The target was an N-acetyltransferase domain-containing protein from Staphylococcaceae.

Target sequence: MIRKATLQDLNQIEALTEEAKQLMIEDNNPQWDHRYPLKTHFKTDIEMGGLYVYDDSEIKGFIVIDQNAPDWYDALEWPIDKSNAYVIHRLVASPQYRGIAQQLMQFAMDLAESHHVQILLTDTFSQNERAQGLFKKYGFVKTGEMTSTEFPFDKGKPFYAYYKNLTE

Starting minibinder sequence: DEYSKYFSIETFLRVFKNITEEELEEAYKKFLDSDEFKNFKENYAESKNADLFFNSAFVKFAKKQGYSEKHPYQ

Co-folded model of the target and the binder:
């Protein structure tokens, strides 16, 4: 069952994030490290109402979604107006279970449909092949990229931006 | 007003750079007259997820006022 997180979920969310960081190391993906993301970032996501957990006897994954696009998205081309877009910021699925990432992605699309949101936006690091594969599977289209020397984007390679137009 | 239950000074002090508690209170008062709040009220106020939409609307408004977030997402 996918539900809003509470602050009582923070330790399990942090544990899932550490598992994801280890999987990223195995994938040669340095997107996340010991500096980012941290417990305080998830505390803020929970308090803002955008963090949802997959809870089935234990927390098996989570997604962070809202309508707040990162500033660098404004320099990119989007096929339709993004003022009310949903933005997927973080998606983590436990590697111990199958289908969790798919359920979280389907939840994001269902939430958008129920609120008549016309477009989903997201981004990931260019070396994050696992995330890009998931986005492509769900019909997301790459539209641009950004490289930055500012933390936490200071990875020496670009981040890729994706969208899914829900009006088609 | 019933929407003040979503507004947390402590939370937004973590979200924005170089903002004071007093500046957040003033921004909140201006937000209630903004297009962002009007859009929230018209489209999302009855949702079970209203807190998400309210907070997103306030962040959009505050950024238009010139405030910057501490940590861009992803």

All structures, and all verdicts on whether binding rose, fell or held steady, were computed rather than measured.

The replacement p.Phe53His in the binder was expected to raise affinity for the target. In the binder's fourth helix, Phe53 had rested against target Gln67, Tyr86 and His115. Histidine kept those neighbours and added a hydrogen bond to Tyr86, suggesting that this partly polar site suited a ring with polar atoms. This mutant became the running best.

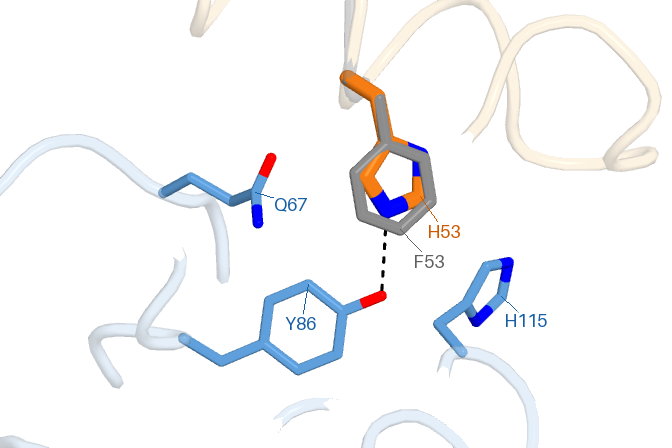
p.Phe53His beside target Gln67, Tyr86 and His115, with the old side chain gray, the new one orange and target residues blue. These views use one predicted model apiece and draw its polar contacts as dashes; only those that persist from model to model count as bonds in the text.

The mutant combining p.Asp51Ser and p.Leu52Glu was thought to be less able to bind the target. In the same helix, serine gave up the salt bridge from Asp51 to target Lys4. Glutamate lost the leucine's contacts with target Gly50 and Tyr52 and put a negative charge near target Asp66. Either replacement could have been responsible, and both were dropped.

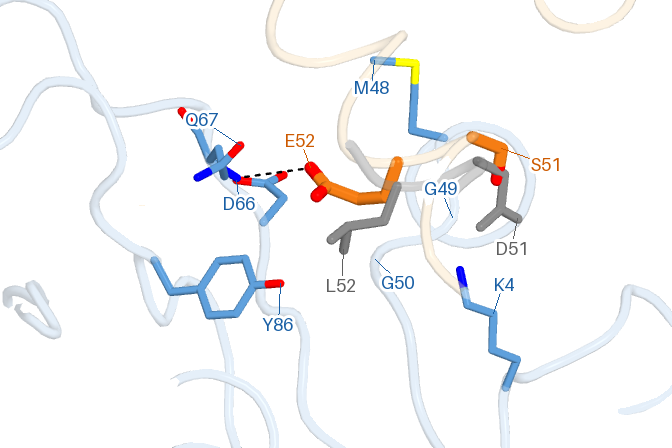
p.Asp51Ser and p.Leu52Glu with target Lys4, Met48, Gly49, Gly50, Asp66, Gln67 and Tyr86.

Judged against the running best, p.Asn43Pro with p.Ser56Asp conferred greatly diminished predicted binding. Aspartate kept the hydrogen bond from Ser56, in the fourth helix, to the backbone of target Gln67, but risked repulsion from target Asp66. Binder position 43 had no lasting target contact with either residue, although proline may have distorted the third helix, where it sat.

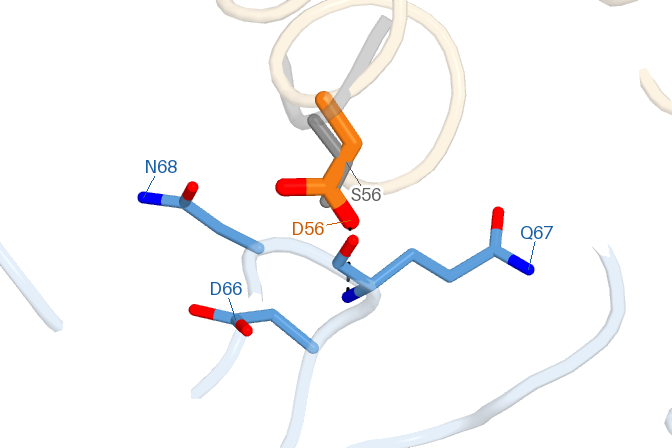
p.Ser56Asp beside target Asp66, Gln67 and Asn68.

With p.Asn49Glu and p.His71Gln, predicted affinity stayed about where it was. Both lay in binder loops. Glu49 preserved the hydrogen bond to target Tyr52, added one to target His115 and reached target Leu111, while Gln71 bonded to target His41 as the histidine had. Elsewhere, the binder's third helix lost hydrogen bonds, perhaps offsetting the gains. The pair was not kept.

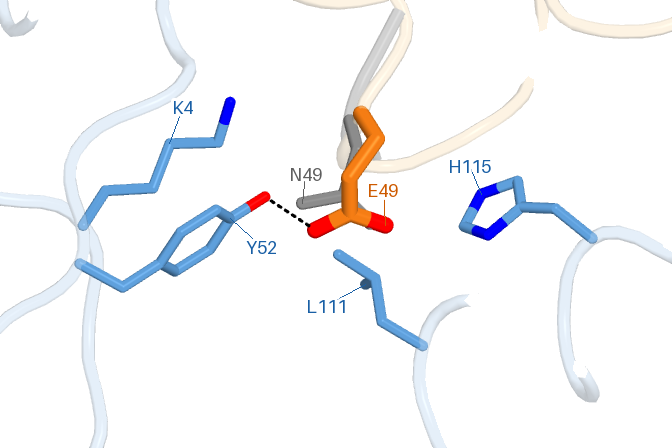
p.Asn49Glu among target Lys4, Tyr52, Leu111 and His115.

All told, the mutant with p.Arg14Met and p.Gln74Pro was predicted to bind more weakly. Methionine in the first helix could not reproduce the arginine's salt bridge to target Glu47 or its hydrogen bond to target Thr44. At the binder's C-terminus, proline traded hydrogen bonds with target Ile88, His89 and Asp123 for a largely aromatic setting around target Tyr36, Phe153 and Phe159. The new contacts apparently did not repay the combined polar losses.

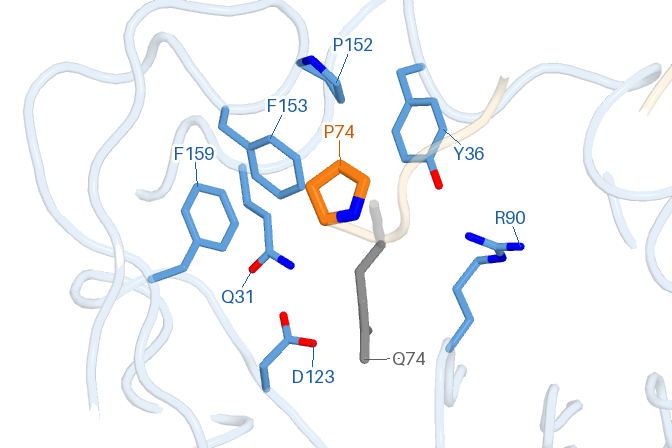
p.Gln74Pro with target Tyr36, Arg90, Asp123, Pro152, Phe153 and Phe159.

Together, p.Val15Leu and p.Tyr73Leu were expected to lower affinity. Leu15, in the first helix, only grazed target Thr44 and Met48, as valine had. In the binder's tail, Leu73 retained the tyrosine's contacts with target Tyr36, Pro152 and Phe153 and added Phe159. These local contacts did not explain the decline, though binder Asn39 and Tyr44 lost their hydrogen bonds to target Asn84 and Gln67.

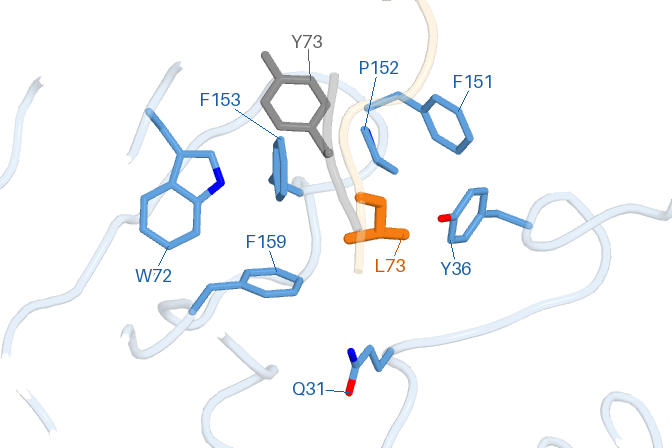
p.Tyr73Leu near target Tyr36, Pro152, Phe153 and Phe159.

The mutant carrying p.Asn39Leu and p.Pro72Ser was thought to be less able to bind. Leucine in the third helix could not replace the asparagine's hydrogen bond to target Asn84. Neither proline nor serine at binder position 72 made much contact, but neighbouring Tyr73 came away from target Tyr36, Pro152 and Phe153. Proline's rigid backbone may have helped hold the tail in place.

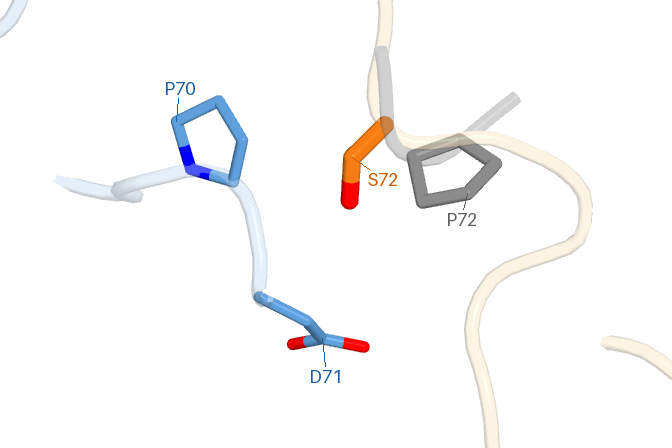
p.Pro72Ser near target Pro70 and Asp71.

Set against the running best, p.Asn43Gly conferred diminished binding in the prediction. Neither residue had a persistent contact with the target, so the effect was probably indirect. Glycine, like the proline tried here earlier, tends to destabilize helices, and the nearby binder residues Asn39 and Tyr44 lost their hydrogen bonds to target Asn84 and Gln67, although Tyr44 formed one to Asn84 instead.

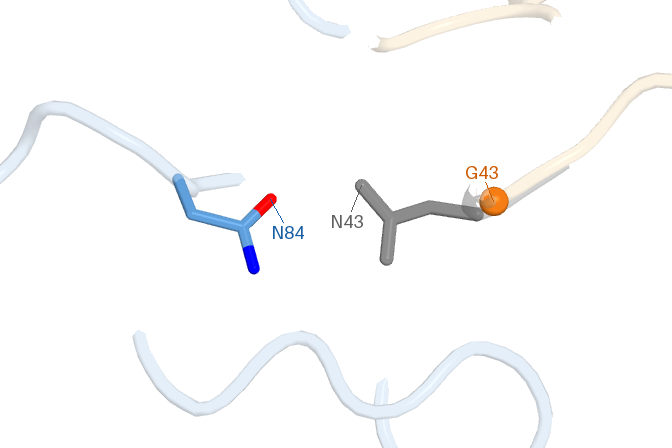
p.Asn43Gly with target Asn84.

When p.Lys60Phe was paired with p.Tyr73Lys, modelled affinity stayed roughly level. In the fourth helix, phenylalanine forfeited the lysine's hydrogen bonds to the backbone of target Gln67 and Ser83. Lys73 left target Pro152 and Phe153 and formed salt bridges with target Asp45 and Asp66. Gains and losses may have cancelled, and the running best was unchanged.

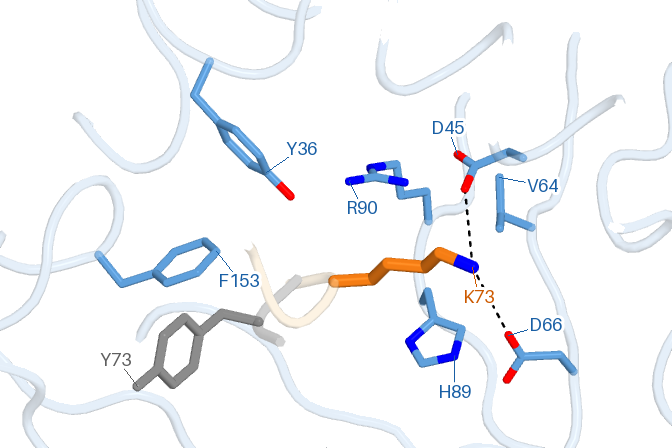
p.Tyr73Lys among target Tyr36, Asp45, Asp66, His89, Arg90 and Phe153.

Overall, the mutant with p.Lys63Leu and p.Gln74Arg was predicted to bind more strongly. The replaced positions offered little explanation. Leu63, in the fourth helix, lost the lysine's salt bridge to target Asp71, and Arg74 merely brushed target Thr44, Asp45 and Met48 instead of bonding around His89 and Asp123. However, binder Leu52 gained contact with target Ile65, and the backbone of binder Ser56 bonded to target Asn68, hinting at a better-seated helix. Both replacements were carried forward.

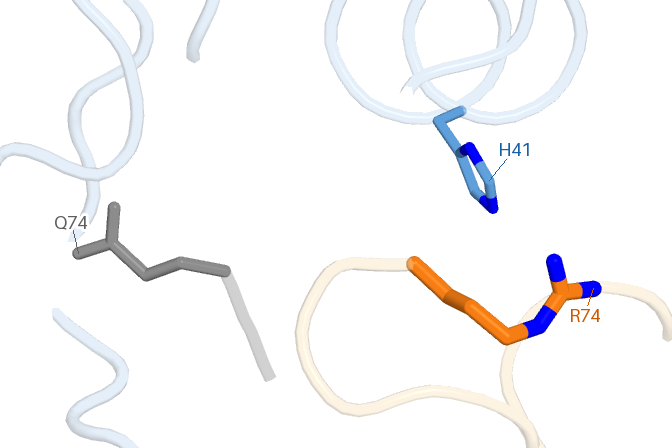
p.Gln74Arg near target His41, with the old binder laid onto the new pose.

On its own, p.Ser56Asn was expected to lower affinity sharply. Asparagine kept the serine's contacts with target Gln67 but lost the backbone hydrogen bond to target Asn68, and binder Tyr44 parted from Gln67. Because asparagine is neutral, charge repulsion could not be the explanation here. Its size, shared with the earlier aspartate, suggested that this close approach to the target loop had room for little more than serine.

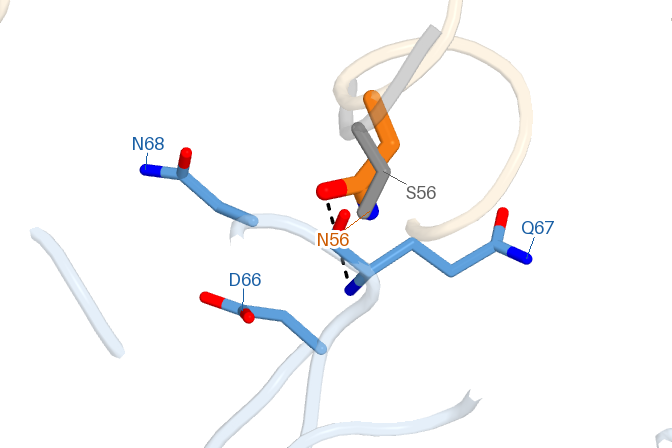
p.Ser56Asn beside target Asp66, Gln67 and Asn68.

The mutant bearing p.Val15Ile and p.Arg74Asn was thought to be far less able to bind. Ile15 sat more firmly against target Thr44 and Met48 than valine had. Asn74, shorter than arginine and uncharged, made only fleeting contacts in a different region, around target Tyr36, His89 and Asp123, and binder Leu52 lost touch with target Ile65. These modest shifts did not account for so large a fall.

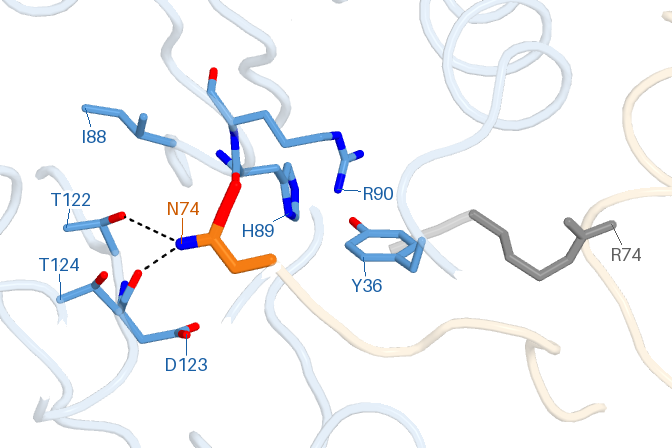
p.Arg74Asn near target Tyr36, His89, Arg90 and Asp123, with the old binder laid onto the new pose.

Compared with the running best, p.Phe12Gln with p.Asn49Asp conferred improved predicted binding. In the first helix, Gln12 settled against target Met48, which the phenylalanine had by then only skimmed. Asp49 kept the asparagine's hydrogen bond to target Tyr52 and its contact with His115. Binder Val15 also closed on Met48, while binder His71 met target Thr44 and bonded to Asp45. The benefit may have come from this broader adjustment, and could not be assigned to either replacement alone. This mutant became the running best.

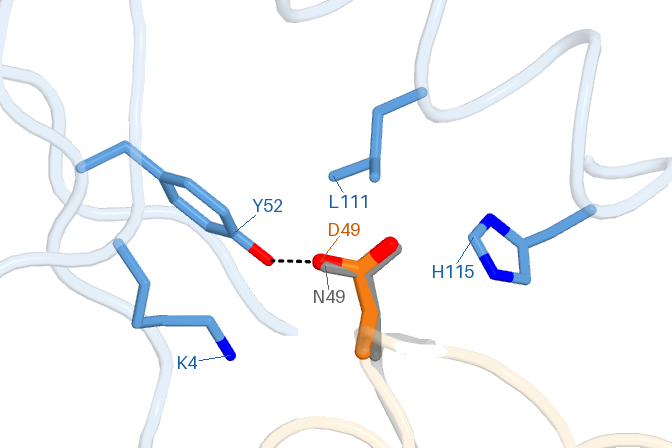
p.Asn49Asp among target Lys4, Tyr52, Leu111 and His115.

With p.His71Ser, computed affinity stayed about the same. Serine gave up the histidine's contacts with target His41, Thr44 and Asp45 and bonded to the backbone of target Phe151. Binder Pro72 left target Pro152 and Phe153, while binder Asp49 gained a salt bridge to target Lys4. The tail seemed able to adopt comparably good arrangements, and His71 was retained.

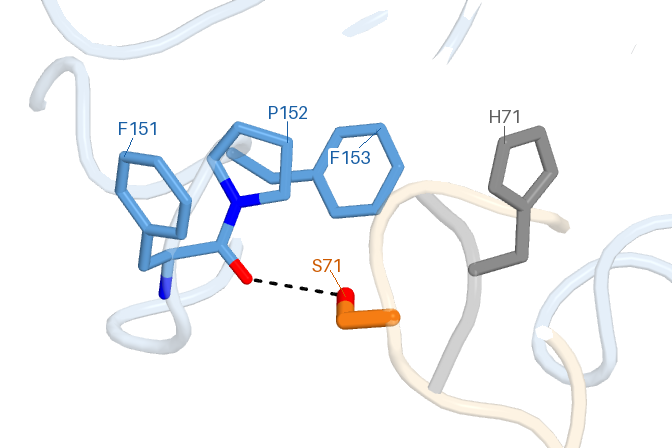
p.His71Ser near target Phe151, Pro152 and Phe153, with the old binder laid onto the new pose.

On balance, the mutant with p.Glu10Asp and p.Val15Tyr was predicted to bind more weakly. In the first helix, the shorter Asp10 lost a marginal contact with target Lys43, while Tyr15 lay against target Met48 as valine had. The clearer loss was remote. Binder Arg74, which in the running best now formed a salt bridge with target Asp123 and leaned on Phe153, lost both interactions. How the replacements brought this about was unclear.

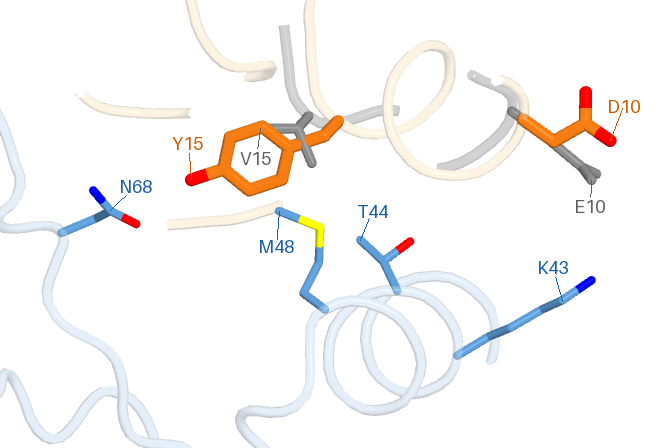
p.Glu10Asp and p.Val15Tyr with target Lys43, Thr44, Met48 and Asn68.

The pair p.Arg14Val and p.Ser56His was expected to reduce affinity greatly. Valine, like methionine before it, removed the salt bridge to target Glu47 and the hydrogen bond to target Thr44. His56 still bonded to target Asn68 but lost the serine's bond to the backbone of Gln67. Binder Leu52 and Lys60 also shed contacts, consistent with a bulky side chain pushing the fourth helix away, though the two replacements could not be separated.

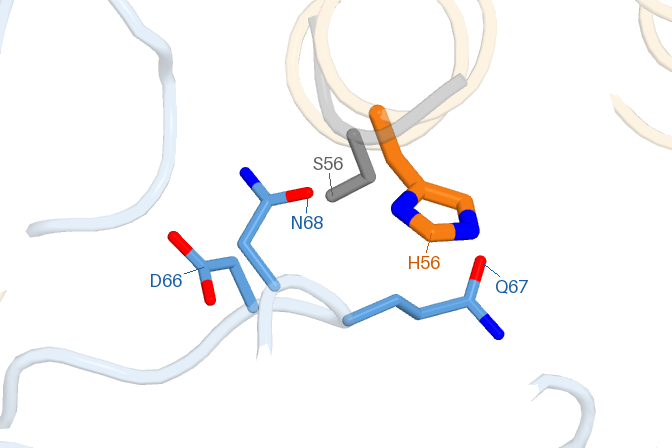
p.Ser56His beside target Asp66, Gln67 and Asn68.

The mutant joining p.His53Leu and p.Ser56His was thought to be much less able to bind. Leu53 touched only target His115, surrendering the contact with Gln67 and the hydrogen bond to Tyr86. His56 bonded to target Gln67 and Asn68, yet binder Tyr44 and Ser47 both lost hold of target His115. As in the other mutants at position 56, the ability to form hydrogen bonds did not seem to make up for extra bulk.

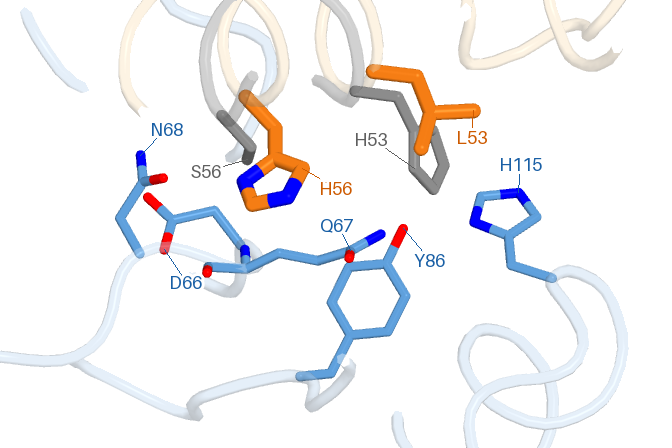
p.His53Leu and p.Ser56His with target Asp66, Gln67, Asn68, Tyr86 and His115.

Relative to the running best, p.His71Gln with p.Arg74Gln conferred diminished predicted binding. Gln71 abandoned target His41, Thr44 and Asp45. Gln74 still formed hydrogen bonds with target His89 and Asp123, but lacked the arginine's salt bridge and its contacts with Phe153 and Phe159. Since earlier mutants had tolerated changes at binder position 71, losing the arginine was the likelier cause, though it was not tested alone.

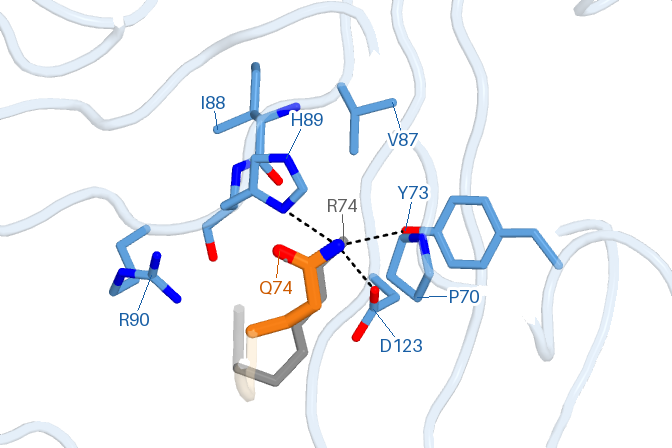
p.Arg74Gln near target Pro70, Ile88, His89, Arg90 and Asp123.

The best design overall therefore carried p.Phe12Gln, p.Asn49Asp, p.Phe53His, p.Lys63Leu and p.Gln74Arg. It was predicted to bind far better than the starting design, with a confidently modelled interface.

Final sequence: DEYSKYFSIETQLRVFKNITEEELEEAYKKFLDSDEFKNFKENYAESKDADLHFNSAFVKFALKQGYSEKHPYR

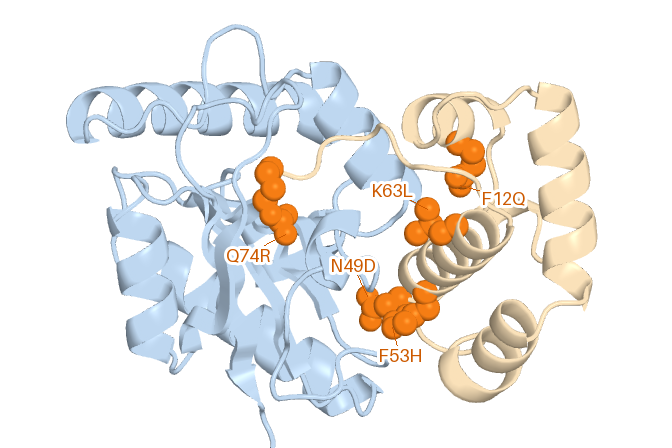
The final complex, with the target pale blue, the binder pale orange and side chains that differ from the start as orange spheres.

The predictions favored a binder whose fourth helix lay close against the target around Gln67. The clearest preferences were a small serine at binder position 56 and a hydrogen-bonding histidine at 53, facing target Tyr86. Evidence from paired replacements also supported a hydrophobic Leu52 against target Gly49, Gly50 and Tyr52, an acidic Asp51 opposite target Lys4, and a polar or acidic residue at 49 to bond with target Tyr52.

On either side of this helix, the favored design used Arg14 to pair with target Glu47, Gln12 and Val15 to cover target Met48, and a long, positively charged Arg74 to reach target Asp123 and the neighbouring aromatic rings. Binder position 71 was more forgiving. The predictions argued against larger side chains at 56 and helix-breaking residues at 43 and, less directly, against placing acidic groups near target Asp66 or removing either of those arginines.